# Designing a minibinder against an actinomycete carrier domain

The target was a carrier domain-containing protein from Actinomycetes.

Target sequence, possibly a single domain of the protein: MAEPTFTMMDLMEILVAKVGLPRDAVTEDEGATLADVDLDSLALLQLTAEVADRYGVDIGDGRTDATFGELLGLVNEGLSEHAR

Starting binder: SLSYEELEELVEELEEIVRRFAETGEMSDEDYERIIELIDKLLASPKIRKKDIKLLAALKKYVEEKMKTGKLDPKRVLGVAETILRVIKKDDRQ

Computed backbone of the complex, before any changes:
């Protein structure tokens, strides 16, 4: 069975749709951070709330300087735990 | 305590204030104070889940900071409000 994978596309969709990221700031760079796209700790909390609502995953109060790759990892770890 | 319908009305009023700001570019001191009051009423409700309390508290701090600088971004506030409203409606159906 395949576990649903949370991707950069999913992350960017949330940031654009719910957090206010301009579409021209969408990136594929997993090494970028929220600060790199002019977002802040409120954006992290909005993302956290949306992930919890959509997937039932709590990625915690994570660091605001986490890279998008690190955020993807946190979400996917949570998704794996729910699948067990 | 407030009903789920009353909580929805609080969030909808918050959205209305912010949408009006987005359209006109104007936000009075009374508007800022009302937004903070609405958030405080939500925070006081036992129907608001612990994780949503963190989000609402962060939104309150954001609004308070932007009241001092005048640089509130309505999309940020509307995004949070929509998330809270969706959660309230979901909880009401349970």
């Amino acid at each position: 069975m395949a576990e649903p994978t949370f991707t950069m596309m999913d992350l960017m969709e949330i940031l654009v749709a719910k957090v206010g990221l301009p579409r021209d700031a969408v990136t594929e760079d997993e090494g970028a951070t929220l600060a790199d796209v002019d977002l802040d700790s409120l954006a992290l909390l909005q993302l956290t709330a949306e992930v919890a609502d959509r997937y039932g995953v709590d990625i915690g109060d994570g660091r605001t300087d986490a890279t998008f790759g690190e955020l993807l990892g946190l979400v996917n770890e949570g998704l794996s735990e729910h699948a067990r | 305590s407030l009903s789920y319908e009353e909580l929805e009305e609080l969030v909808e009023e918050l959205e209305e204030i912010v949408r009006r700001f987005a359209e006109t570019g104007e936000m009075s001191d009374e508007d800022y104070e009302r937004i903070i009051e609405l958030i405080d009423k939500l925070l006081a409700s036992p129907k608001i889940r612990k994780k949503d309390i963190k989000l609402l508290a962060a939104l309150k701090k954001y609004v308070e900071e932007k009241m001092k600088t005048g640089k509130l971004d309505p999309k940020r506030v509307l995004g949070v409000a929509e998330t809270i409203l969706r959660v309230i409606k979901k909880d009401d159906r349970q």

Every structure and outcome here was computed, so statements about binding describe the predicted quality of an interface and rest on no experiment.

## Binder side chains around target Leu42, Leu45 and Gln46

The first variant carried L59H, on binder helix 3, where Leu59 had only grazed target Leu42. It underperformed the starting design in silico, so that design remained the template, the running best on which each new variant was built. His59 could not be placed reliably. With so little contact to lose, the cost may have come from disturbing the binder's own packing with a polar ring.

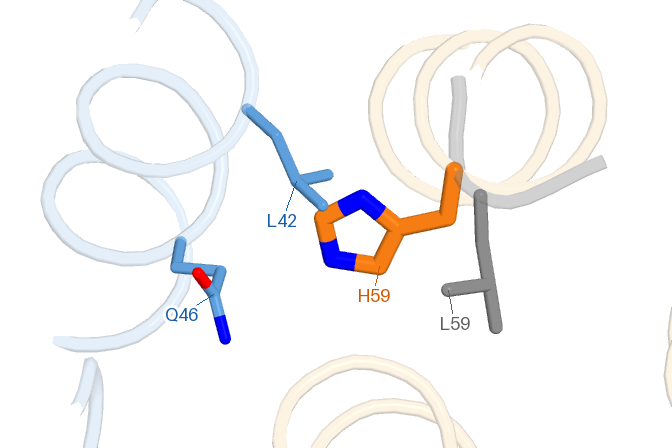
L59H laid onto the template's pose near target Leu42 and Gln46, with the old side chain in gray, the new one in orange and target residues in blue. The close-ups each come from a single predicted structure, whose polar contacts are dashed; the text follows the consensus of the predictions, so the two can differ.

The next variant paired L55F on helix 3 with V80H on helix 4. Binder Leu55 had rested against target Leu45 and Gln46, and binder Val80 against the same glutamine. The pair was predicted to destabilize the complex and was dropped. No dependable binding geometry emerged. Two rings may have been too bulky around target Gln46, though either mutation could have been responsible.

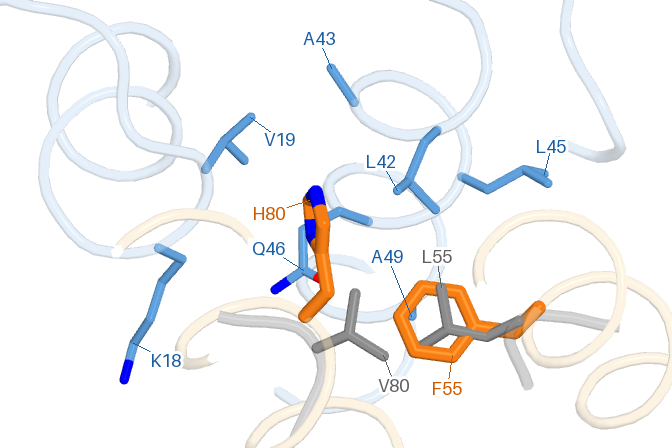
L55F and V80H, with target residues including Leu42, Leu45 and Gln46.

L55V and L59R together replaced both binder leucines, the one lying against target Leu45 and Gln46 and the one skirting Leu42. This variant also underperformed in silico, and its placement was uncertain. Valine is shorter than leucine and less suited to a helix, while arginine brings charge near a hydrophobic patch, so both were plausible causes.

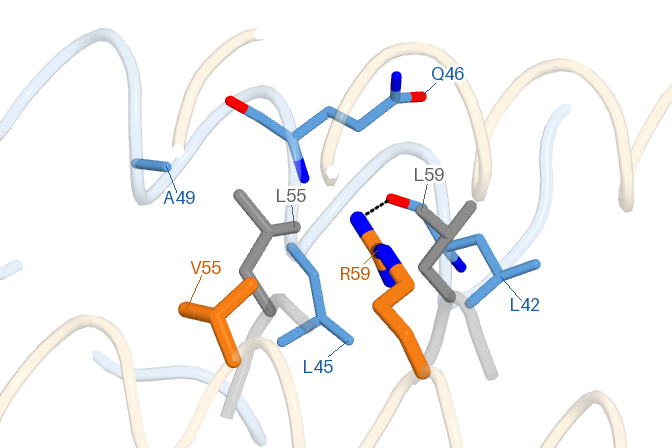
L55V and L59R beside target Leu42, Leu45, Gln46 and Ala49.

K54R altered the helix 3 lysine that formed a salt bridge with target Asp61. Predicted stability was essentially unchanged, and the template kept Lys54. Arginine preserves the positive charge, which might explain the tie, but the model was too uncertain to show whether the bridge survived.

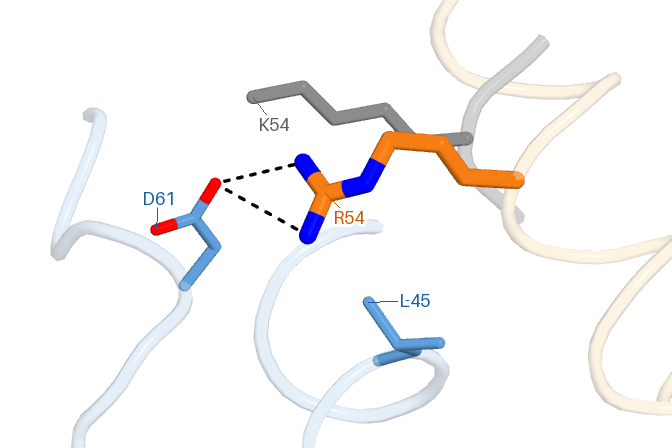
K54R with target Leu45 and Asp61.

L55K changed binder Leu55 alone, at its contact with target Leu45 and Gln46. The prediction was a less stable complex, so leucine stayed. The new contacts could not be trusted, but a charged amine is costly to bury, and the position probably needed a nonpolar partner for target Leu45.

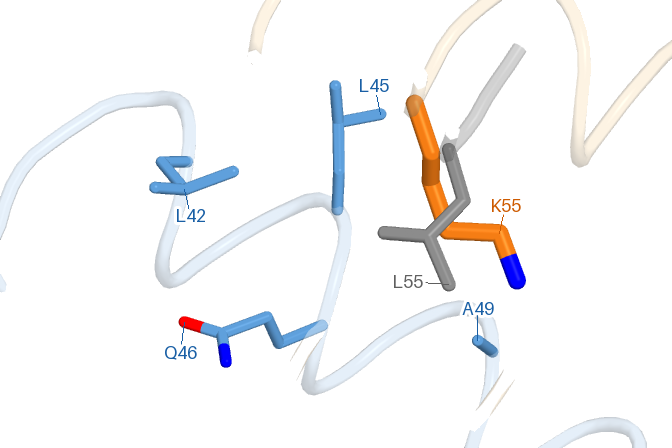
L55K among target Leu42, Leu45, Gln46 and Ala49.

Y62T on helix 3 came with R76E on helix 4. Both original binder residues leaned on target Leu42. Arg76 also formed a salt bridge with target Asp40 and hydrogen bonds to target Gln46 and the Val19 backbone. The variant underperformed in silico and was set aside. It had no well-defined pose. Glutamate would be expected to repel target Asp40, and threonine to cover less of Leu42, but the two effects could not be separated.

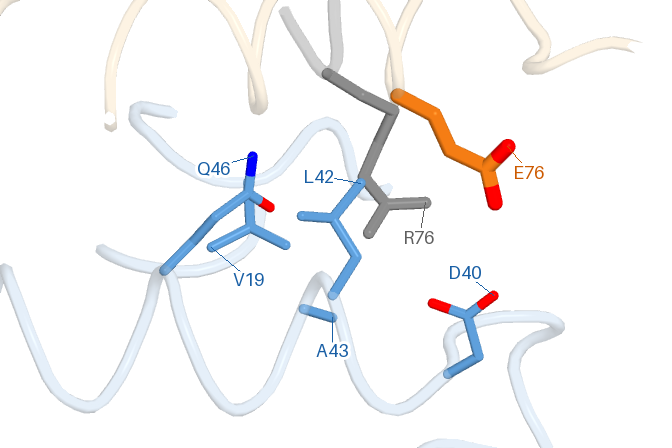
R76E with target Val19, Asp40, Leu42 and Gln46.

## The surface around target Ala49 and Ala52

D52Y replaced a helix 3 aspartate that had no consistent contact with the target. The variant outperformed the template in silico and took its place. Binder Tyr52 lightly touched target Ala49, while binder Arg76 lost its packing against target Leu42. So faint a new contact hardly explained the gain. Removing a negative charge near target Asp53 may also have helped.

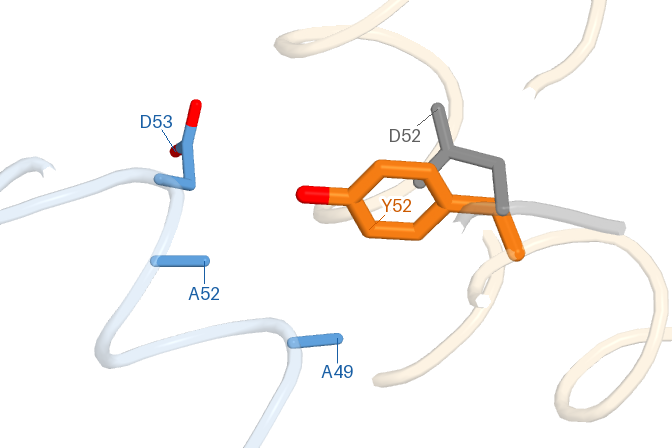
D52Y opposite target Ala49, Ala52 and Asp53.

On this template, K51I on helix 3 was combined with G79D on helix 4. Binder Lys51 now only brushed target Ala52, and binder Gly79 made glancing contact with target Lys18 and Gln46. The pair was predicted to stabilize the complex greatly, and both mutations were carried forward.

Ile51 settled against target Thr48, Ala52 and Asp58, whereas Asp79 kept the same marginal contacts as the glycine. Binder Arg76 regained its packing with target Leu42 but lost its hydrogen bond to the Val19 backbone. A branched hydrophobic side chain suits the methyl groups of threonine and alanine, which offered one explanation, but neither mutation was tested alone and the credit belonged to the pair.

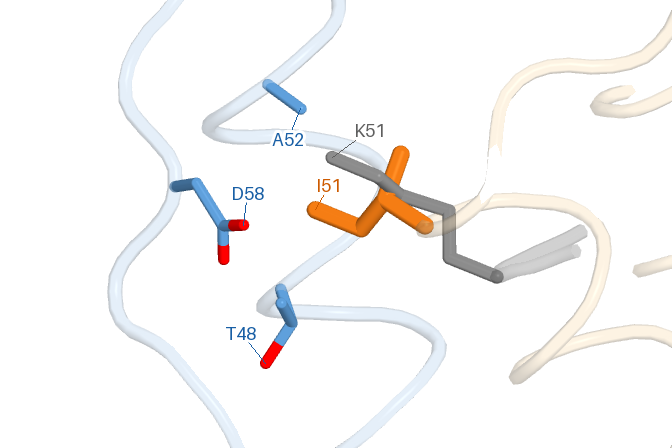
K51I with target Thr48, Ala52 and Asp58.

Y52R and L59I came next. By now binder Tyr52 lay against target Ala49 and hydrogen-bonded to the backbone of target Asp53, while binder Leu59 still just reached target Leu42. In silico, the variant underperformed by a wide margin and was discarded. No reliable arrangement was found. Losing the aromatic ring, putting a β-branched residue into the helix, or both may have been to blame.

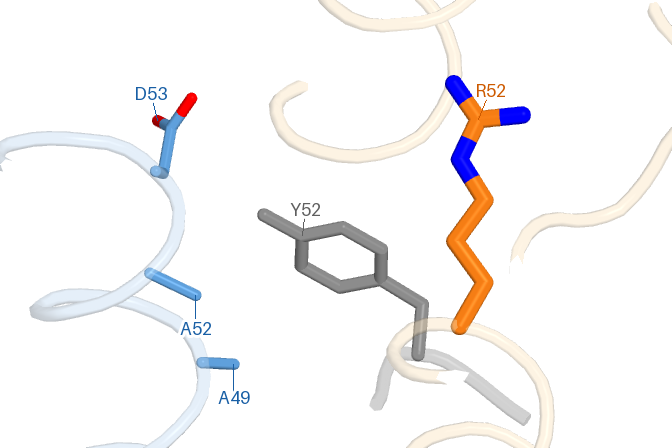
Y52R laid onto the template's pose, near target Ala49, Ala52 and Asp53.

Another variant joined Y52F to R76Y. The first mutation took the hydroxyl from that same binder tyrosine, and the second replaced the arginine engaging target Asp40, Leu42 and Gln46. A large destabilization was predicted, and the template stood. The new contacts were uncertain, but phenylalanine cannot make a side-chain hydrogen bond and tyrosine cannot supply arginine's salt bridge. Either loss could have mattered.

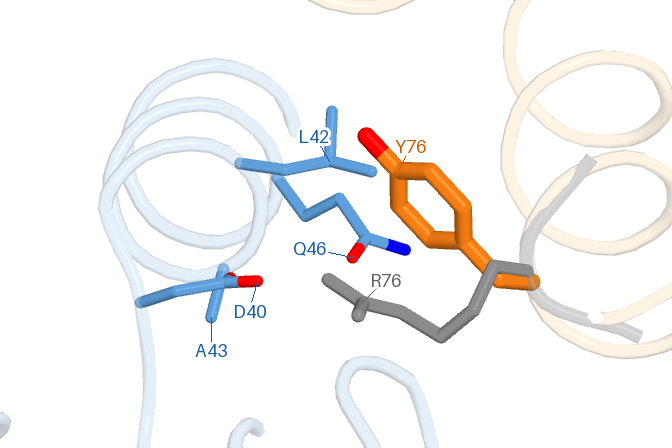
R76Y laid onto the template's pose, near target Asp40, Leu42 and Gln46.

## Around target Asp53 and Asp58

V87N and K90N put two asparagines on helix 4. Binder Val87 had grazed target Asp53, and binder Lys90 had held that residue through a salt bridge and a hydrogen bond to its backbone. The variant underperformed in silico and was not kept. Asn87 made no persistent contact, and Asn90 scarcely reached Asp53. The lost charge pair was a likely contributor, although asparagine's poor fit to helices could have counted at either position.

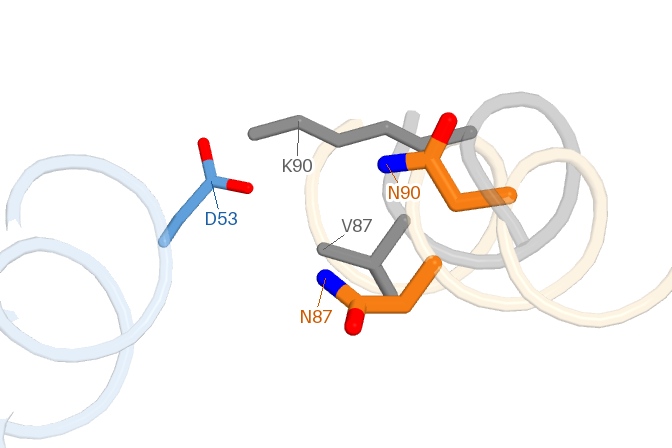
V87N and K90N beside target Asp53.

I51M changed the binder isoleucine seated against target Thr48, Ala52 and Asp58. Methionine was predicted to destabilize the complex, so Ile51 remained. Met51 still met target Ala52 and Asp58 but no longer packed against Thr48. This suggested that shape mattered as well as hydrophobicity, with a compact branch fitting better than a long, flexible chain.

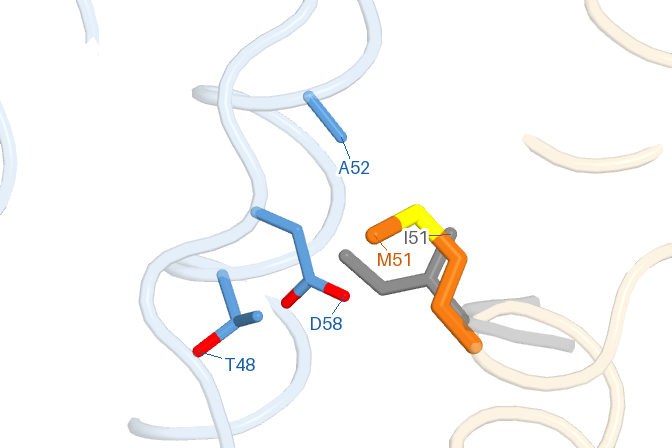
I51M with target Thr48, Ala52 and Asp58.

R86K replaced a helix 4 arginine that formed salt bridges with target Glu50 and Asp53 while sitting near the like charge of target Lys18. The variant matched the template in silico, and Arg86 was retained. Lys86 packed against Asp53 and kept that bridge, but lost both the Glu50 bridge and the close approach to Lys18. Giving up an attraction and a repulsion together may have evened out.

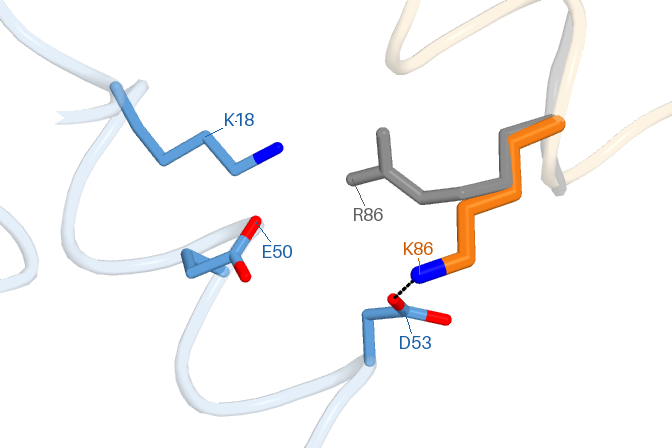
R86K among target Lys18, Glu50 and Asp53.

## The target's leucine patch and the binder's periphery

A58G removed a methyl group from helix 3, where binder Ala58 was by then in only light contact with target Leu42 and Leu45. The variant outperformed in silico and became the template. Gly58 touched the same leucines just as lightly, so the contacts did not explain the result. Glycine usually weakens a helix, and any benefit from a closer fit remained a guess.

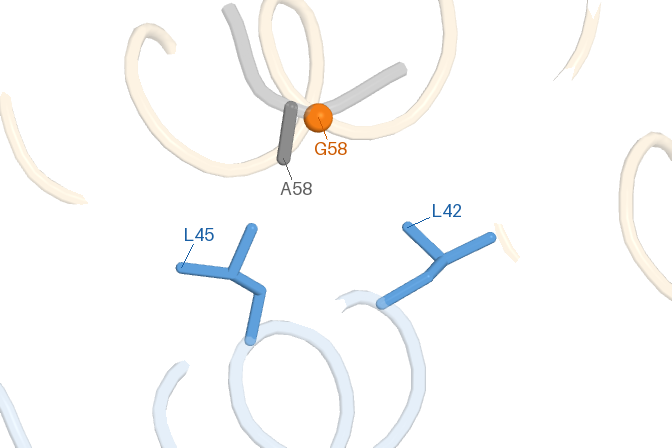
A58G next to target Leu42 and Leu45.

P74A changed a helix 4 proline with no lasting target contact. The complex was predicted to be about as stable as before, and the proline stayed. Ala74 did not engage the target either, which probably accounted for the neutral result.

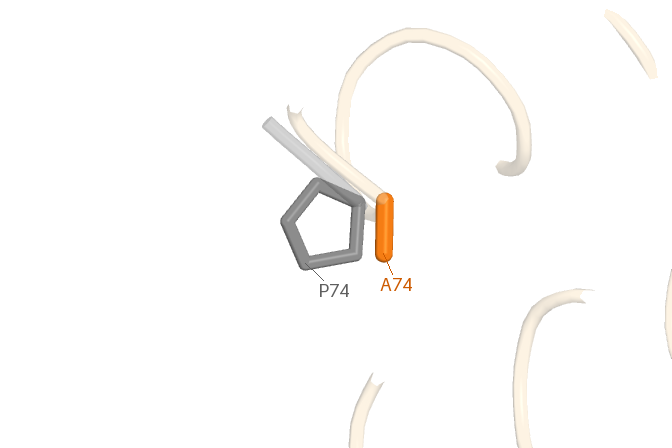
P74A, with no target residue close enough to be drawn.

E15M fell on helix 1, where binder Glu15 lay away from the target. It performed on a par with the template in silico and was not adopted. Met15 was also out of reach, so losing the charge presumably meant little to the interface.

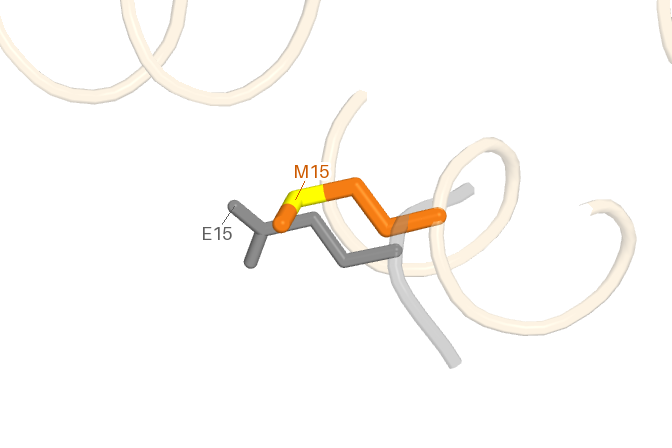
E15M, with no target residue near enough to appear.

## What the target wants from a binder

The best design carried K51I, D52Y, A58G and G79D. It far outperformed the starting binder in silico, and its interface was predicted with confidence.

Final binder: SLSYEELEELVEELEEIVRRFAETGEMSDEDYERIIELIDKLLASPKIRKIYIKLLAGLKKYVEEKMKTGKLDPKRVLDVAETILRVIKKDDRQ

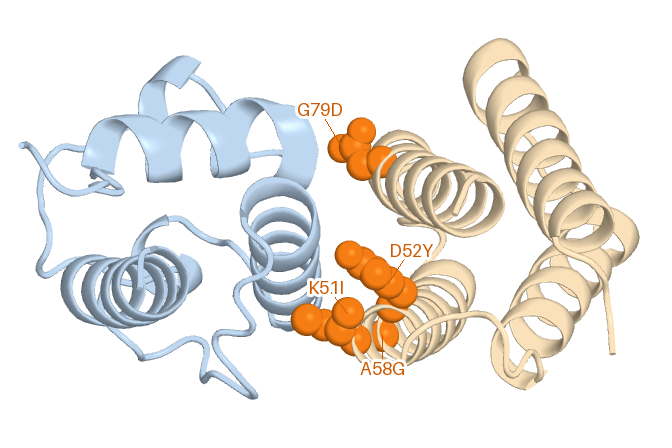
The final complex, with the target in pale blue, the binder in pale orange and side chains that differ from the start as orange spheres.

On binder helix 3, the predictions favored mostly nonpolar contacts: branched Ile51 against target Thr48, Ala52 and Asp58, aromatic Tyr52 on target Ala49, and Leu55 against target Leu45 and Gln46. Binder Tyr62 covered target Leu42, and binder Lys54 supplied a positive charge for target Asp61. Glycine was preferred to alanine at binder position 58, for unclear reasons.

On helix 4, they favored long, positive side chains facing the target's carboxylates: Arg76 for Asp40, arginine or lysine at position 86 for Asp53, and Lys90 for Asp53 as well. Binder Val80 and Val87 added packing against target Gln46 and Asp53, respectively. The separate value of binder Asp79 remained unknown.

The predictions argued most directly against methionine at binder position 51, a return to aspartate at 52, lysine at 55 and histidine at 59. Replacing binder Tyr52, Tyr62, Arg76, Val80, Val87 or Lys90 also looked unfavorable, although that evidence came from paired mutations.